Scientist: The surface this antibody Fv covers is a patch of strands and loops, mixing acidic and hydrophobic side chains, on a bacterial DUF2442 domain-containing protein.

The target is: MLERLKYLPKIIDAKYIGNFTIEVEFDNGERKRINCRKYLKGKIFEELKDEEKFKEFFIDGYTVCWPNGADIAPETLYLEGENH

The starting design is: VH: EVQLVESGGGLVQPGGSLRLSCAASGFNFKYFNMNWVRQAPGKGLEWVGEILTKRNDYTTHYAESVKGRFTISRDDSKNSLYLQMNSLKTEDTAVYYCARIPTRRQPYIGGEIVESPWGQGTTVTVSS VL: DIVMTQTPLSLSVTPGQPASISCKSSQSVVLSFGHIFLNWVLQKPGQSPQRLIYEASKRDSGVPDRFSGSGSGTDFTLKISRVEAEDVGVYYCMQTYDFPTFGQGTKLEIK

The predicted pose of the binder on its target:
């Protein structure tokens, strides 16, 4: 079993690819796609179930954020993302 | 309505200090990196520095021309950006603008680069 | 630092005629997903700067379609198809790939 290195992921680029799915690039050069539908739970995420609101995401120099204050931890995007 | 309003400019002697303020309204200030840009009389635009968000530990970056003399800070509870200028030189004479400038450290909303508002500027004159 | 080189530094244009401004960066300002961190900023007389063009070719809200930008990598162009009196001012290219830097500016005048 290979020893796991602890990488502290940061997101440096992202794009919307449809159906609540984003593609992200991490500062280690990896790219992953994540369907974010499963994260849209709780009060702060409720309005992001509207695709037009969801598409307003941005990167704050660390992770994917929305203007209403919602974000997704970059570790979550890294661990749950599919390699692309 | 998005607004950035600078204040605190004035006349100061070389070696003096001055503190500029920028009041932000109409957007969620705490989520955005903020910038200072200056323009000496009759000259082009020169980036002065940036301050990142709380999530990025309020990290600052400065142009070499001001490093060690200027300090950028912010108060997210007051939607305010600050520039503390120390050891002022005559070449620091300029109009100082606060601005939200999308860079690759904070580039997009929805894969689109965000709006980039600039304030109206405040004038700093450094002369004896 | 990424050096931005703008040409010409001054333009004098008859109203209704086209204008073209060139901007070259010392290194690429494009990210891997194709986002281009090249902007055009206009400062009209007596006013603060305002962004006209982002991602080399995208117009900000309210910018007339006579303004068009093009280019990728390191070579960029701003064109005004028919110059109007309200277009006078100084045009700057600005990269925001990293710490922002500006071209020297191009002063546009009506002759």
């Amino acid at each position: 079993m290979l020893e796991r290195l602890k990488y502290l992921p940061k997101i440096i680029d992202a794009k919307y690819i449809g159906n609540f799915t984003i593609e992200v690039e991490f500062d280690n050069g990896e790219r992953k796609r994540i369907n974010c539908r499963k994260y849209l739970k709780g009060k702060i995420f409720e309005e992001l179930k509207d695709e037009e609101k969801f598409k307003e995401f941005f990167i704050d120099g660390y992770t994917v954020c929305w203007p209403n204050g919602a974000d997704i931890a970059p570790e979550t995007l890294y661990l749950e993302g599919e390699n692309h | 309505e998005v607004q950035l309003v600078e204040s605190g400019g004035g006349l100061v002697q070389p070696g003096g200090s001055l503190r500029l303020s920028c009041a932000a309204s109409g957007f969620n200030f705490k989520y955005f990196n903020m910038n200072w840009v200056r323009q000496a009389p009759g000259k082009g635009l020169e980036w002065v520095g940036e301050i990142l968000t709380k999530r990025n530990d309020y990290t600052t970056h400065y142009a070499e021309s001001v490093k060690g003399r200027f300090t950028i800070s912010r108060d997210d509870s007051k939607n305010s950006l600050y520039l503390q200028m120390n050891s002022l030189k005559t070449e620091d004479t300029a109009v100082y603008y606060c601005a939200r400038i999308p860079t690759r450290r904070q580039p997009y909303i929805g894969g689109e680069i965000v709006e980039s508002p600039w304030g109206q500027g405040t004038t700093v004159t450094v002369s004896s | 630092d990424i050096v931005m080189t703008q040409t010409p530094l001054s333009l004098s244009v008859t109203p209704g005629q086209p204008a073209s401004i060139s901007c070259k960066s010392s290194q690429s300002v494009v990210l891997s997903f194709g986002h281009i961190f090249l902007n055009w900023v206009l400062q009209k007389p007596g006013q603060s700067p305002q962004r006209l063009i982002y991602e080399a070719s995208k117009r900000d809200s309210g910018v007339p379609d006579r303004f068009s930008g093009s280019g990728s990598g390191t070579d960029f162009t701003l064109k005004i198809s028919r110059v109007e009196a309200e277009d006078v001012g100084v045009y700057y290219c600005m990269q925001t790939y990293d710490f922002p830097t500006f071209g020297q500016g191009t002063k546009l005048e009506i002759k």

Colleague: VH lies over target Phe57, Phe58, Ile59 and nearby loops, while VL meets the strands bearing Asp13 and Glu25. All structures and binding effects here are predictions, not measurements. Binder residues are marked VH or VL, with sequential numbering along each chain. Each variant is compared with the template, the best design so far.

Scientist: Is VL p.Phe33Tyr bad news for binding?

Colleague: Yes, predicted binding weakens. VL Phe33, in CDR-L1, rests against target Asp13 to Lys15, Glu23 to Glu25, and Arg31. Tyrosine cannot be placed reliably, so it is only an inference that its hydroxyl fits poorly there.

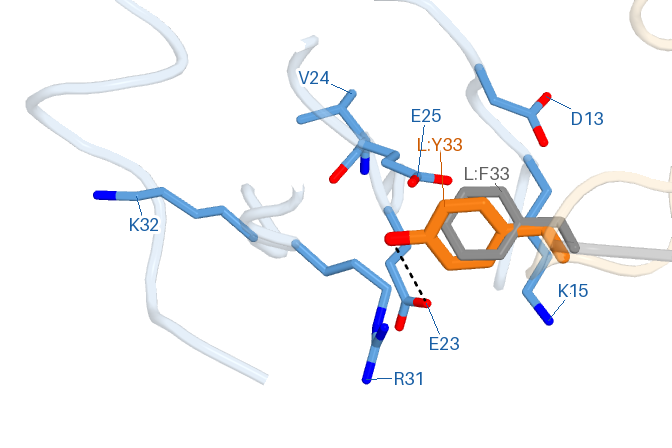
VL p.Phe33Tyr, with the old side chain gray, the new one orange, and target residues including Lys15, Glu23 and Glu25 blue. Dashes in these pictures mark polar contacts in a single prediction; the text follows the consensus of the predictions, so the two can differ.

Scientist: Imagine the template with only VH p.Arg105Asn. How does its affinity compare?

Colleague: Predicted affinity is roughly unchanged, so the template stays. VH Arg105, in CDR-H3, forms a backbone hydrogen bond with target Gly61. Asparagine could do the same, but its position is uncertain.

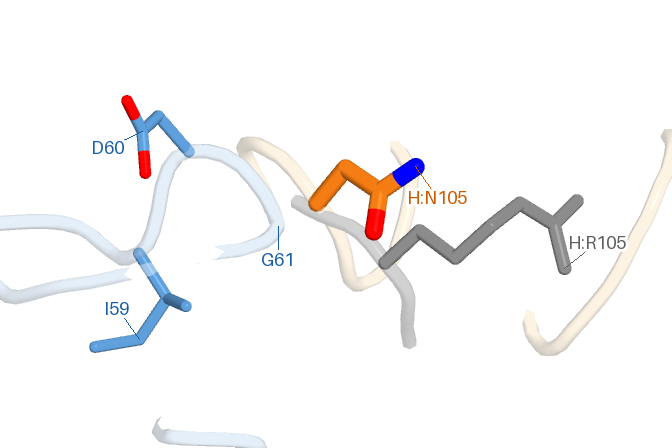
VH p.Arg105Asn beside target Ile59, Asp60 and Gly61.

Scientist: True or false: VH p.Tyr108Asn + VL p.His35Tyr binds less tightly than the template.

Colleague: True, as modelled. VH Tyr108 only grazes target Ala14, and VL His35 grazes Asp13 and Ala14. These marginal contacts do not explain the loss, and the variant has no dependable structure.

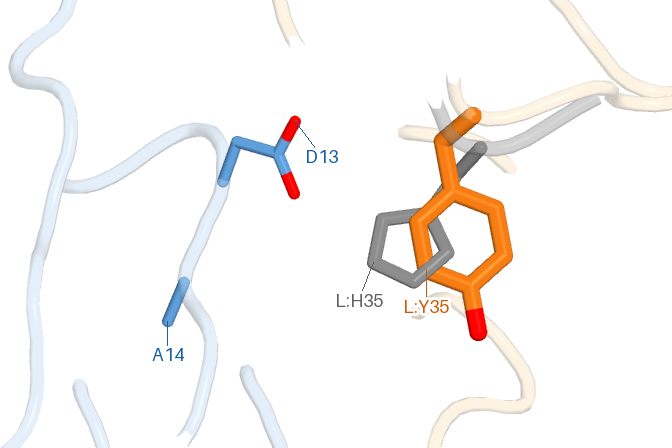
VL p.His35Tyr, overlaid on the template's pose, near target Asp13 and Ala14.

Scientist: Does VH p.Tyr31Lys + VH p.Gly111Ala hurt binding?

Colleague: Yes, it is predicted to. VH Tyr31, in CDR-H1, lies against target Phe58 and Gly69, while VH Gly111 skims Phe57. Losing the aromatic ring may cost packing, but the new geometry is uncertain and either replacement could be responsible.

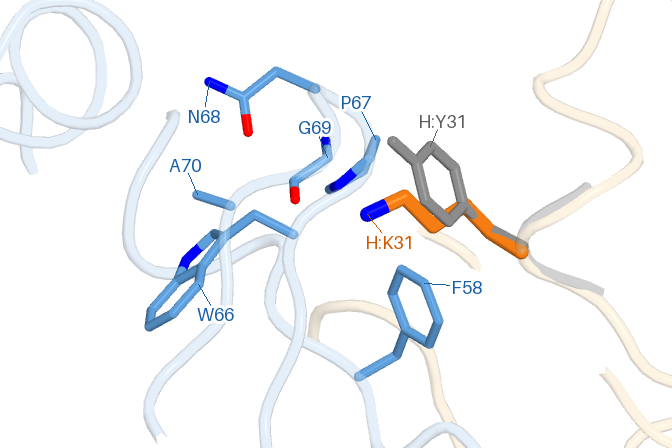
VH p.Tyr31Lys, overlaid on the template's pose, near target Phe58, Pro67 and Gly69.

Scientist: Suppose the only differences are VH p.Arg55Asn + VL p.His35Arg. What happens to affinity?

Colleague: It is computed to be comparable, and neither is kept. VH Arg55, in CDR-H2, forms salt bridges with target Asp60 and Asp71; asparagine instead hydrogen-bonds to Asp60 and still touches Tyr62. VL Arg35 gains a salt bridge to target Asp13 and a hydrogen bond to the Ala14 backbone, and VH Ile113 reaches target Phe58. Gains and losses may cancel.

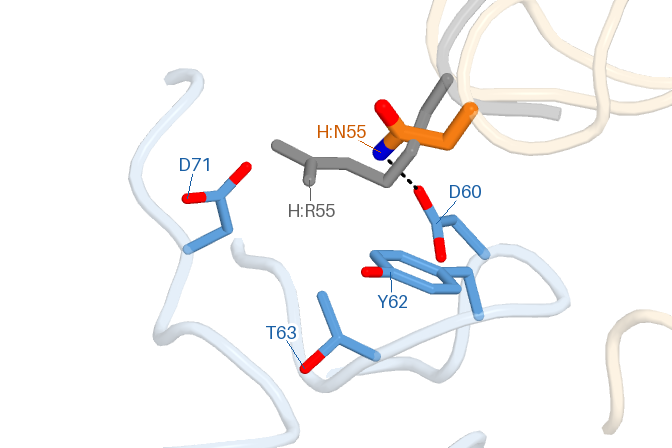
VH p.Arg55Asn among target Asp60, Tyr62 and Asp71.

Scientist: True or false: VL p.Phe33Val weakens binding.

Colleague: True, by prediction. Valine's placement is unresolved, but it probably cannot span the strands that phenylalanine covers. Since tyrosine also loses, this site seems to prefer a broad, nonpolar ring.

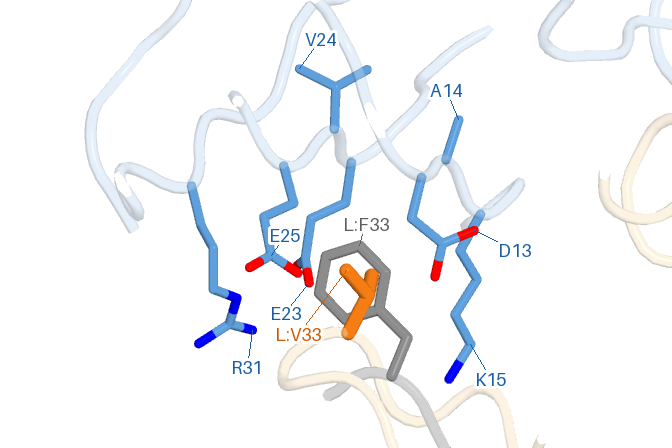
VL p.Phe33Val facing target Asp13, Lys15, Glu25 and Arg31.

Scientist: Is VH p.Pro107Leu bad news?

Colleague: No, predicted binding improves greatly, and this becomes the template. The CDR-H3 proline touches target Ile59. Leucine keeps that contact, reaches Asp13 and adds a backbone hydrogen bond with Ile59. VH Ile109 also gains one with target Phe57. Proline lacks an amide hydrogen and restricts the backbone, so replacing it plausibly lets the loop pair with the target strand. Elsewhere, VH Tyr31 and Tyr108 gain packing with target Asn68 and Phe58 respectively, while VH Gln106 leaves target Asp60.

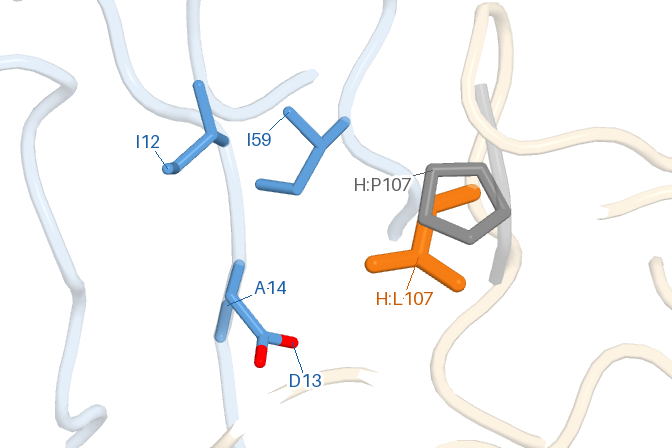
VH p.Pro107Leu beside target Ile12, Asp13 and Ile59.

Scientist: Imagine adding only VH p.Ile113Leu. How does affinity compare?

Colleague: It is expected to stay similar, so the template stands. Both isomers at this CDR-H3 position meet target Glu56, Phe57 and Pro67. Leucine gives up Phe58, apparently at little cost.

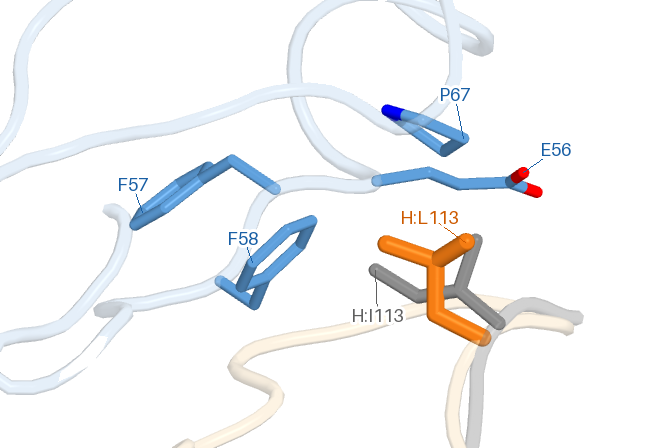
VH p.Ile113Leu with target Glu56, Phe57, Phe58 and Pro67.

Scientist: True or false: VH p.Gly111Asn binds less tightly.

Colleague: False; it is predicted to bind more tightly and is carried forward. Glycine hardly reaches target Glu56, whereas asparagine hydrogen-bonds to it through the backbone, and VH Glu112 now rests against it too. The less flexible residue may steady this part of CDR-H3.

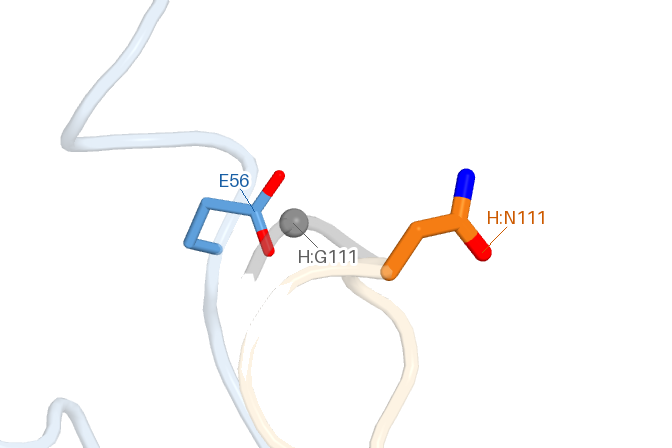
VH p.Gly111Asn next to target Glu56.

Scientist: On this template, is VH p.Arg105Asn bad news?

Colleague: Yes, modelled binding drops. Either residue only brushes target Ile59 to Gly61, but VH Asn111 and Glu112 lose their backbone bonds to target Glu56, although VH Arg55 gains contact with target Cys65. The replacement is neutral in the starting design, so arginine may indirectly support the newer loop arrangement.

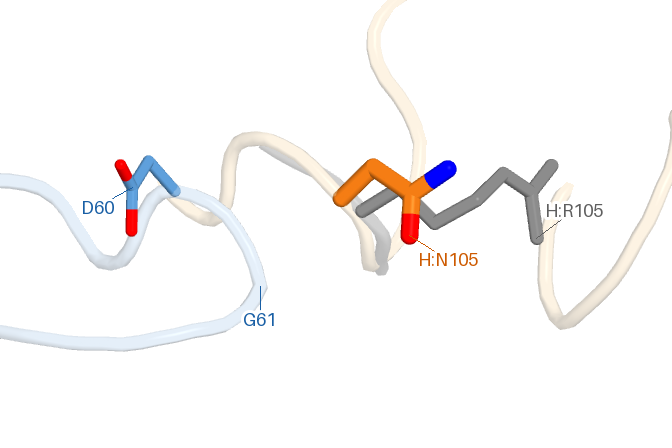
VH p.Arg105Asn near target Asp60 and Gly61.

Scientist: Picture the template with VH p.Leu107Ile. Where does affinity land?

Colleague: About level in the prediction, and leucine stays. Isoleucine loses packing against target Asp13 and Ile59 but retains the backbone bond with Ile59, suggesting that this bond matters more than side-chain shape.

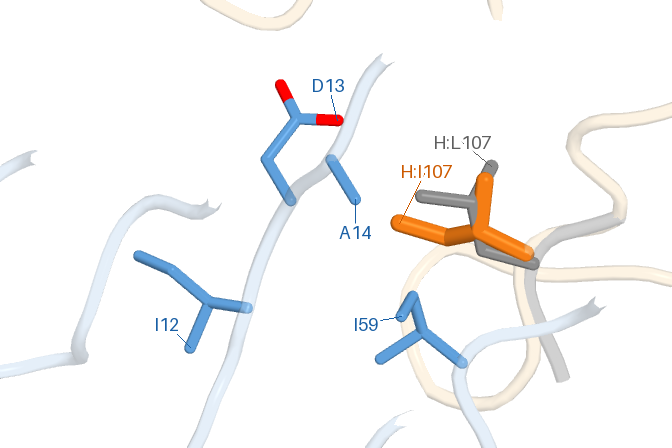
VH p.Leu107Ile beside target Asp13 and Ile59.

Scientist: True or false: VL p.Leu31Val + VL p.Ser32Asn loosens binding.

Colleague: True, as computed. In CDR-L1, VL Leu31 leans on target Asp13, and VL Ser32 hydrogen-bonds to target Asp13, Glu25 and Arg31. Both replacements leave only glancing contact. Target Ile59 also trades packing with VH Leu107 for VH Ile109. Serine's compact hydroxyl probably suits that charged cluster, but its contribution is not isolated.

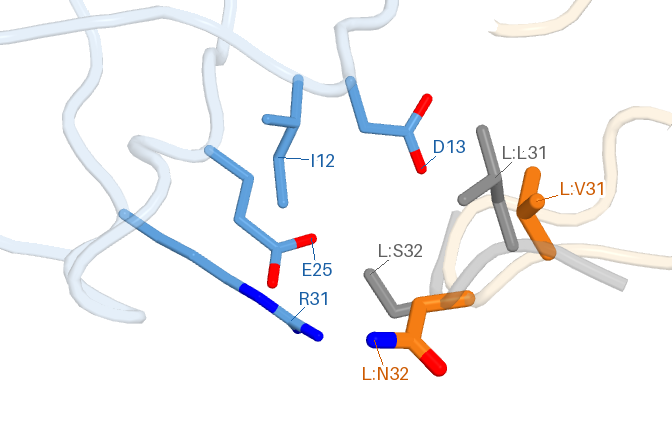
VL p.Leu31Val + VL p.Ser32Asn near target Asp13, Glu25 and Arg31.

Scientist: Does VH p.Tyr108Val + VH p.Ile113Leu harm binding?

Colleague: No, predicted binding improves, and both enter the template. Valine gives up most of tyrosine's contact with target Phe58. VH Ile113, which by now only skims target Pro67, becomes a leucine nestled against Glu56, Phe57 and Pro67. The loop may settle better, but leucine alone is neutral on an earlier template, so neither replacement earns sole credit.

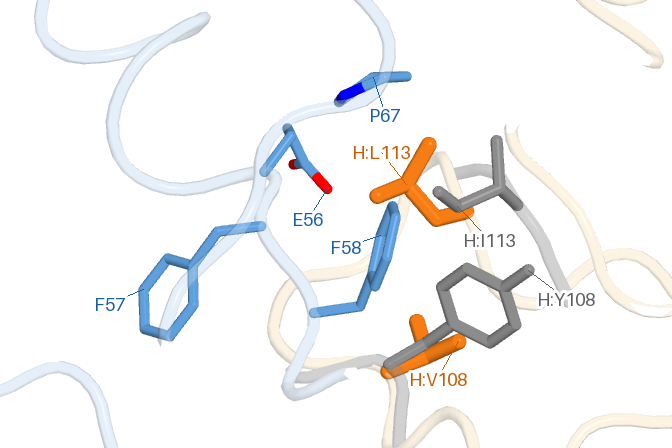
VH p.Tyr108Val + VH p.Ile113Leu with target Glu56, Phe57, Phe58 and Pro67.

Scientist: Imagine changing only VH p.Leu107Val. How does affinity compare?

Colleague: Modelled affinity is comparable, and leucine remains. Valine sheds the packing with target Asp13 and Ile59, and VL Ser32 loses a hydrogen bond to that aspartate. The backbone bond with target Ile59 survives, again pointing to the main chain.

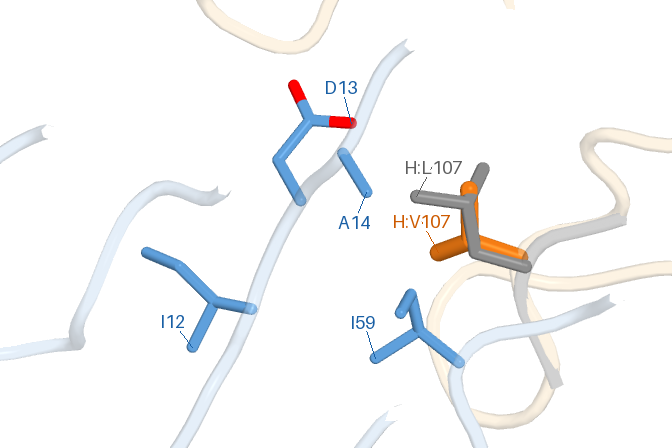
VH p.Leu107Val beside target Asp13, Ala14 and Ile59.

Scientist: True or false: VH p.Gly110Tyr binds less tightly.

Colleague: True, and the predicted loss is large. Glycine scarcely meets target Lys55 and Glu56, while tyrosine presses against Tyr16 and Lys55. However, VH Ile109 loses its backbone bond with target Phe57, and VH Asn111 and Glu112 lose theirs to target Glu56. CDR-H3 probably needs glycine's small size or flexibility here to stay aligned.

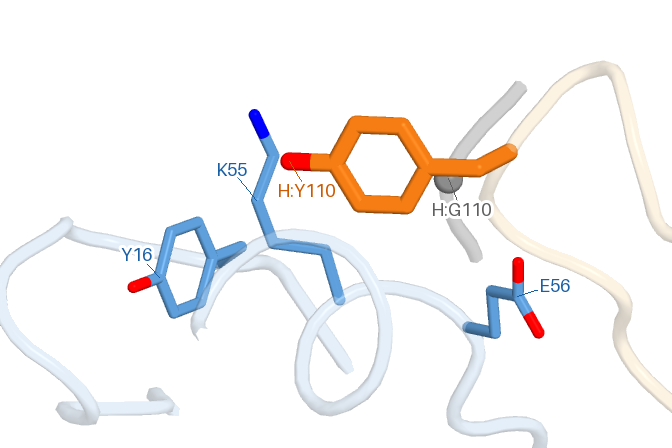
VH p.Gly110Tyr near target Tyr16, Lys55 and Glu56.

Scientist: Is VL p.Leu31Lys bad news?

Colleague: Yes, predicted binding is far weaker. Like leucine, lysine touches target Asp13, but it forms no salt bridge. VL Ser32 loses a hydrogen bond to that aspartate, while VH Asn56 gains one to the target Asp60 backbone. Leucine may help position CDR-L1, though these contacts do not explain so large a drop.

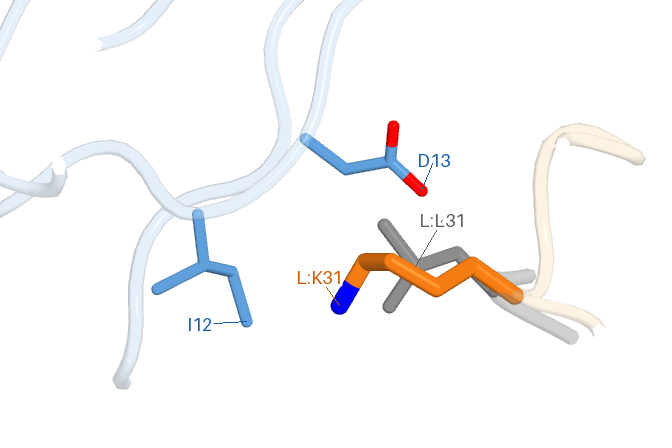
VL p.Leu31Lys beside target Ile12 and Asp13.

Scientist: Suppose the template carries VH p.Arg55Phe. What happens to affinity?

Colleague: Little change is predicted, and arginine stays. It contacts target Cys65 and forms a salt bridge with Asp71, whereas phenylalanine merely grazes Asp60 and Gly69. Perhaps the bridge barely repays the cost of shedding water.

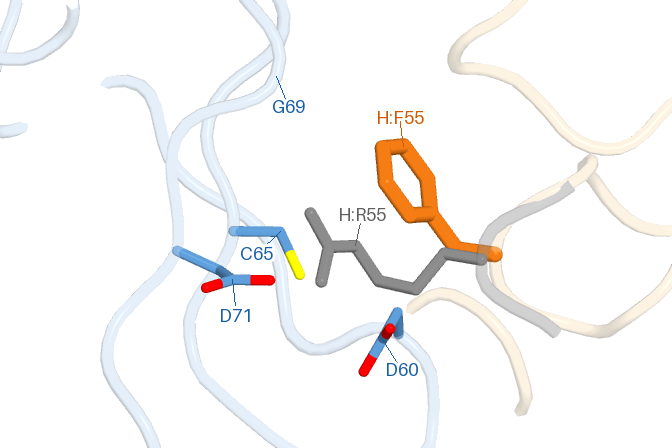
VH p.Arg55Phe among target Asp60, Cys65, Gly69 and Asp71.

Scientist: True or false: VH p.Glu112Asn weakens binding.

Colleague: False; computed binding is roughly equal, so it is not adopted. Asparagine replaces a like-charge encounter with target Glu56 by a hydrogen bond. Both residues share the packing and backbone bond there, which may matter more.

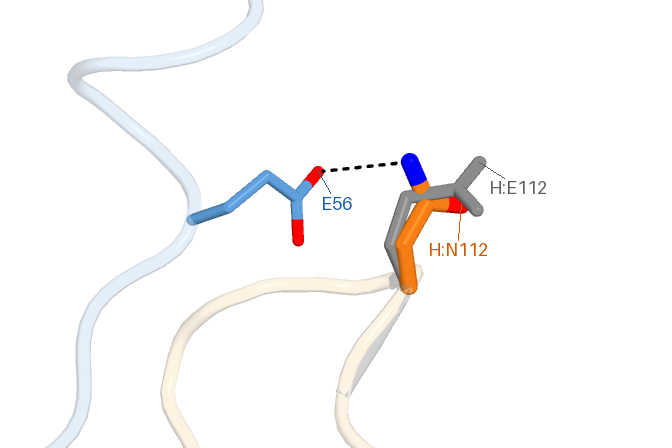
VH p.Glu112Asn next to target Glu56.

Scientist: Which design is best overall?

Colleague: The one carrying VH p.Pro107Leu + VH p.Tyr108Val + VH p.Gly111Asn + VH p.Ile113Leu. It is predicted to bind far better than the start, with a confidently modelled interface.

Its sequence is: VH: EVQLVESGGGLVQPGGSLRLSCAASGFNFKYFNMNWVRQAPGKGLEWVGEILTKRNDYTTHYAESVKGRFTISRDDSKNSLYLQMNSLKTEDTAVYYCARIPTRRQLVIGNELVESPWGQGTTVTVSS VL: DIVMTQTPLSLSVTPGQPASISCKSSQSVVLSFGHIFLNWVLQKPGQSPQRLIYEASKRDSGVPDRFSGSGSGTDFTLKISRVEAEDVGVYYCMQTYDFPTFGQGTKLEIK

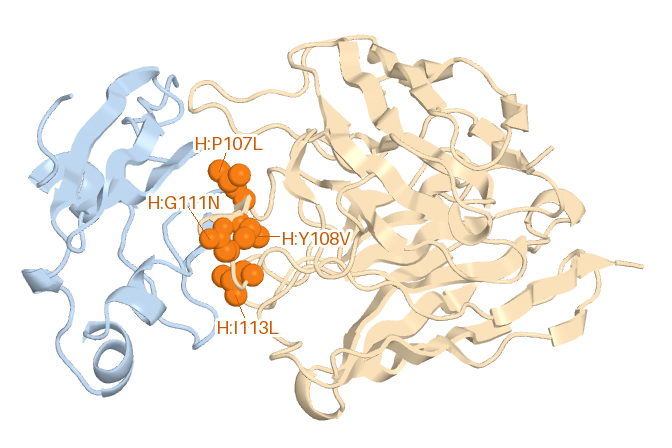
The whole final complex, with the target pale blue, the binder pale orange and side chains that differ from the start as orange spheres.

Scientist: What does this target want from a binder?

Colleague: The predictions favor a CDR-H3 whose backbone hydrogen-bonds to target Glu56, Phe57, Ile59 and Gly61. In VH, that means leucine, isoleucine or valine at 107, glycine at 110, asparagine at 111 with arginine retained at 105, and valine at 108 paired with leucine at 113. Charge at VH 55 and 112 appears dispensable.

On the strands around target Asp13 and Glu25, they favor hydrophobic VL Leu31 and aromatic VL Phe33. Small, polar VL Ser32 and aromatic VH Tyr31 also look worth keeping, though that evidence comes from paired replacements. They disfavor proline at VH 107, a bulky ring at VH 110, lysine at VL 31, and tyrosine or valine at VL 33.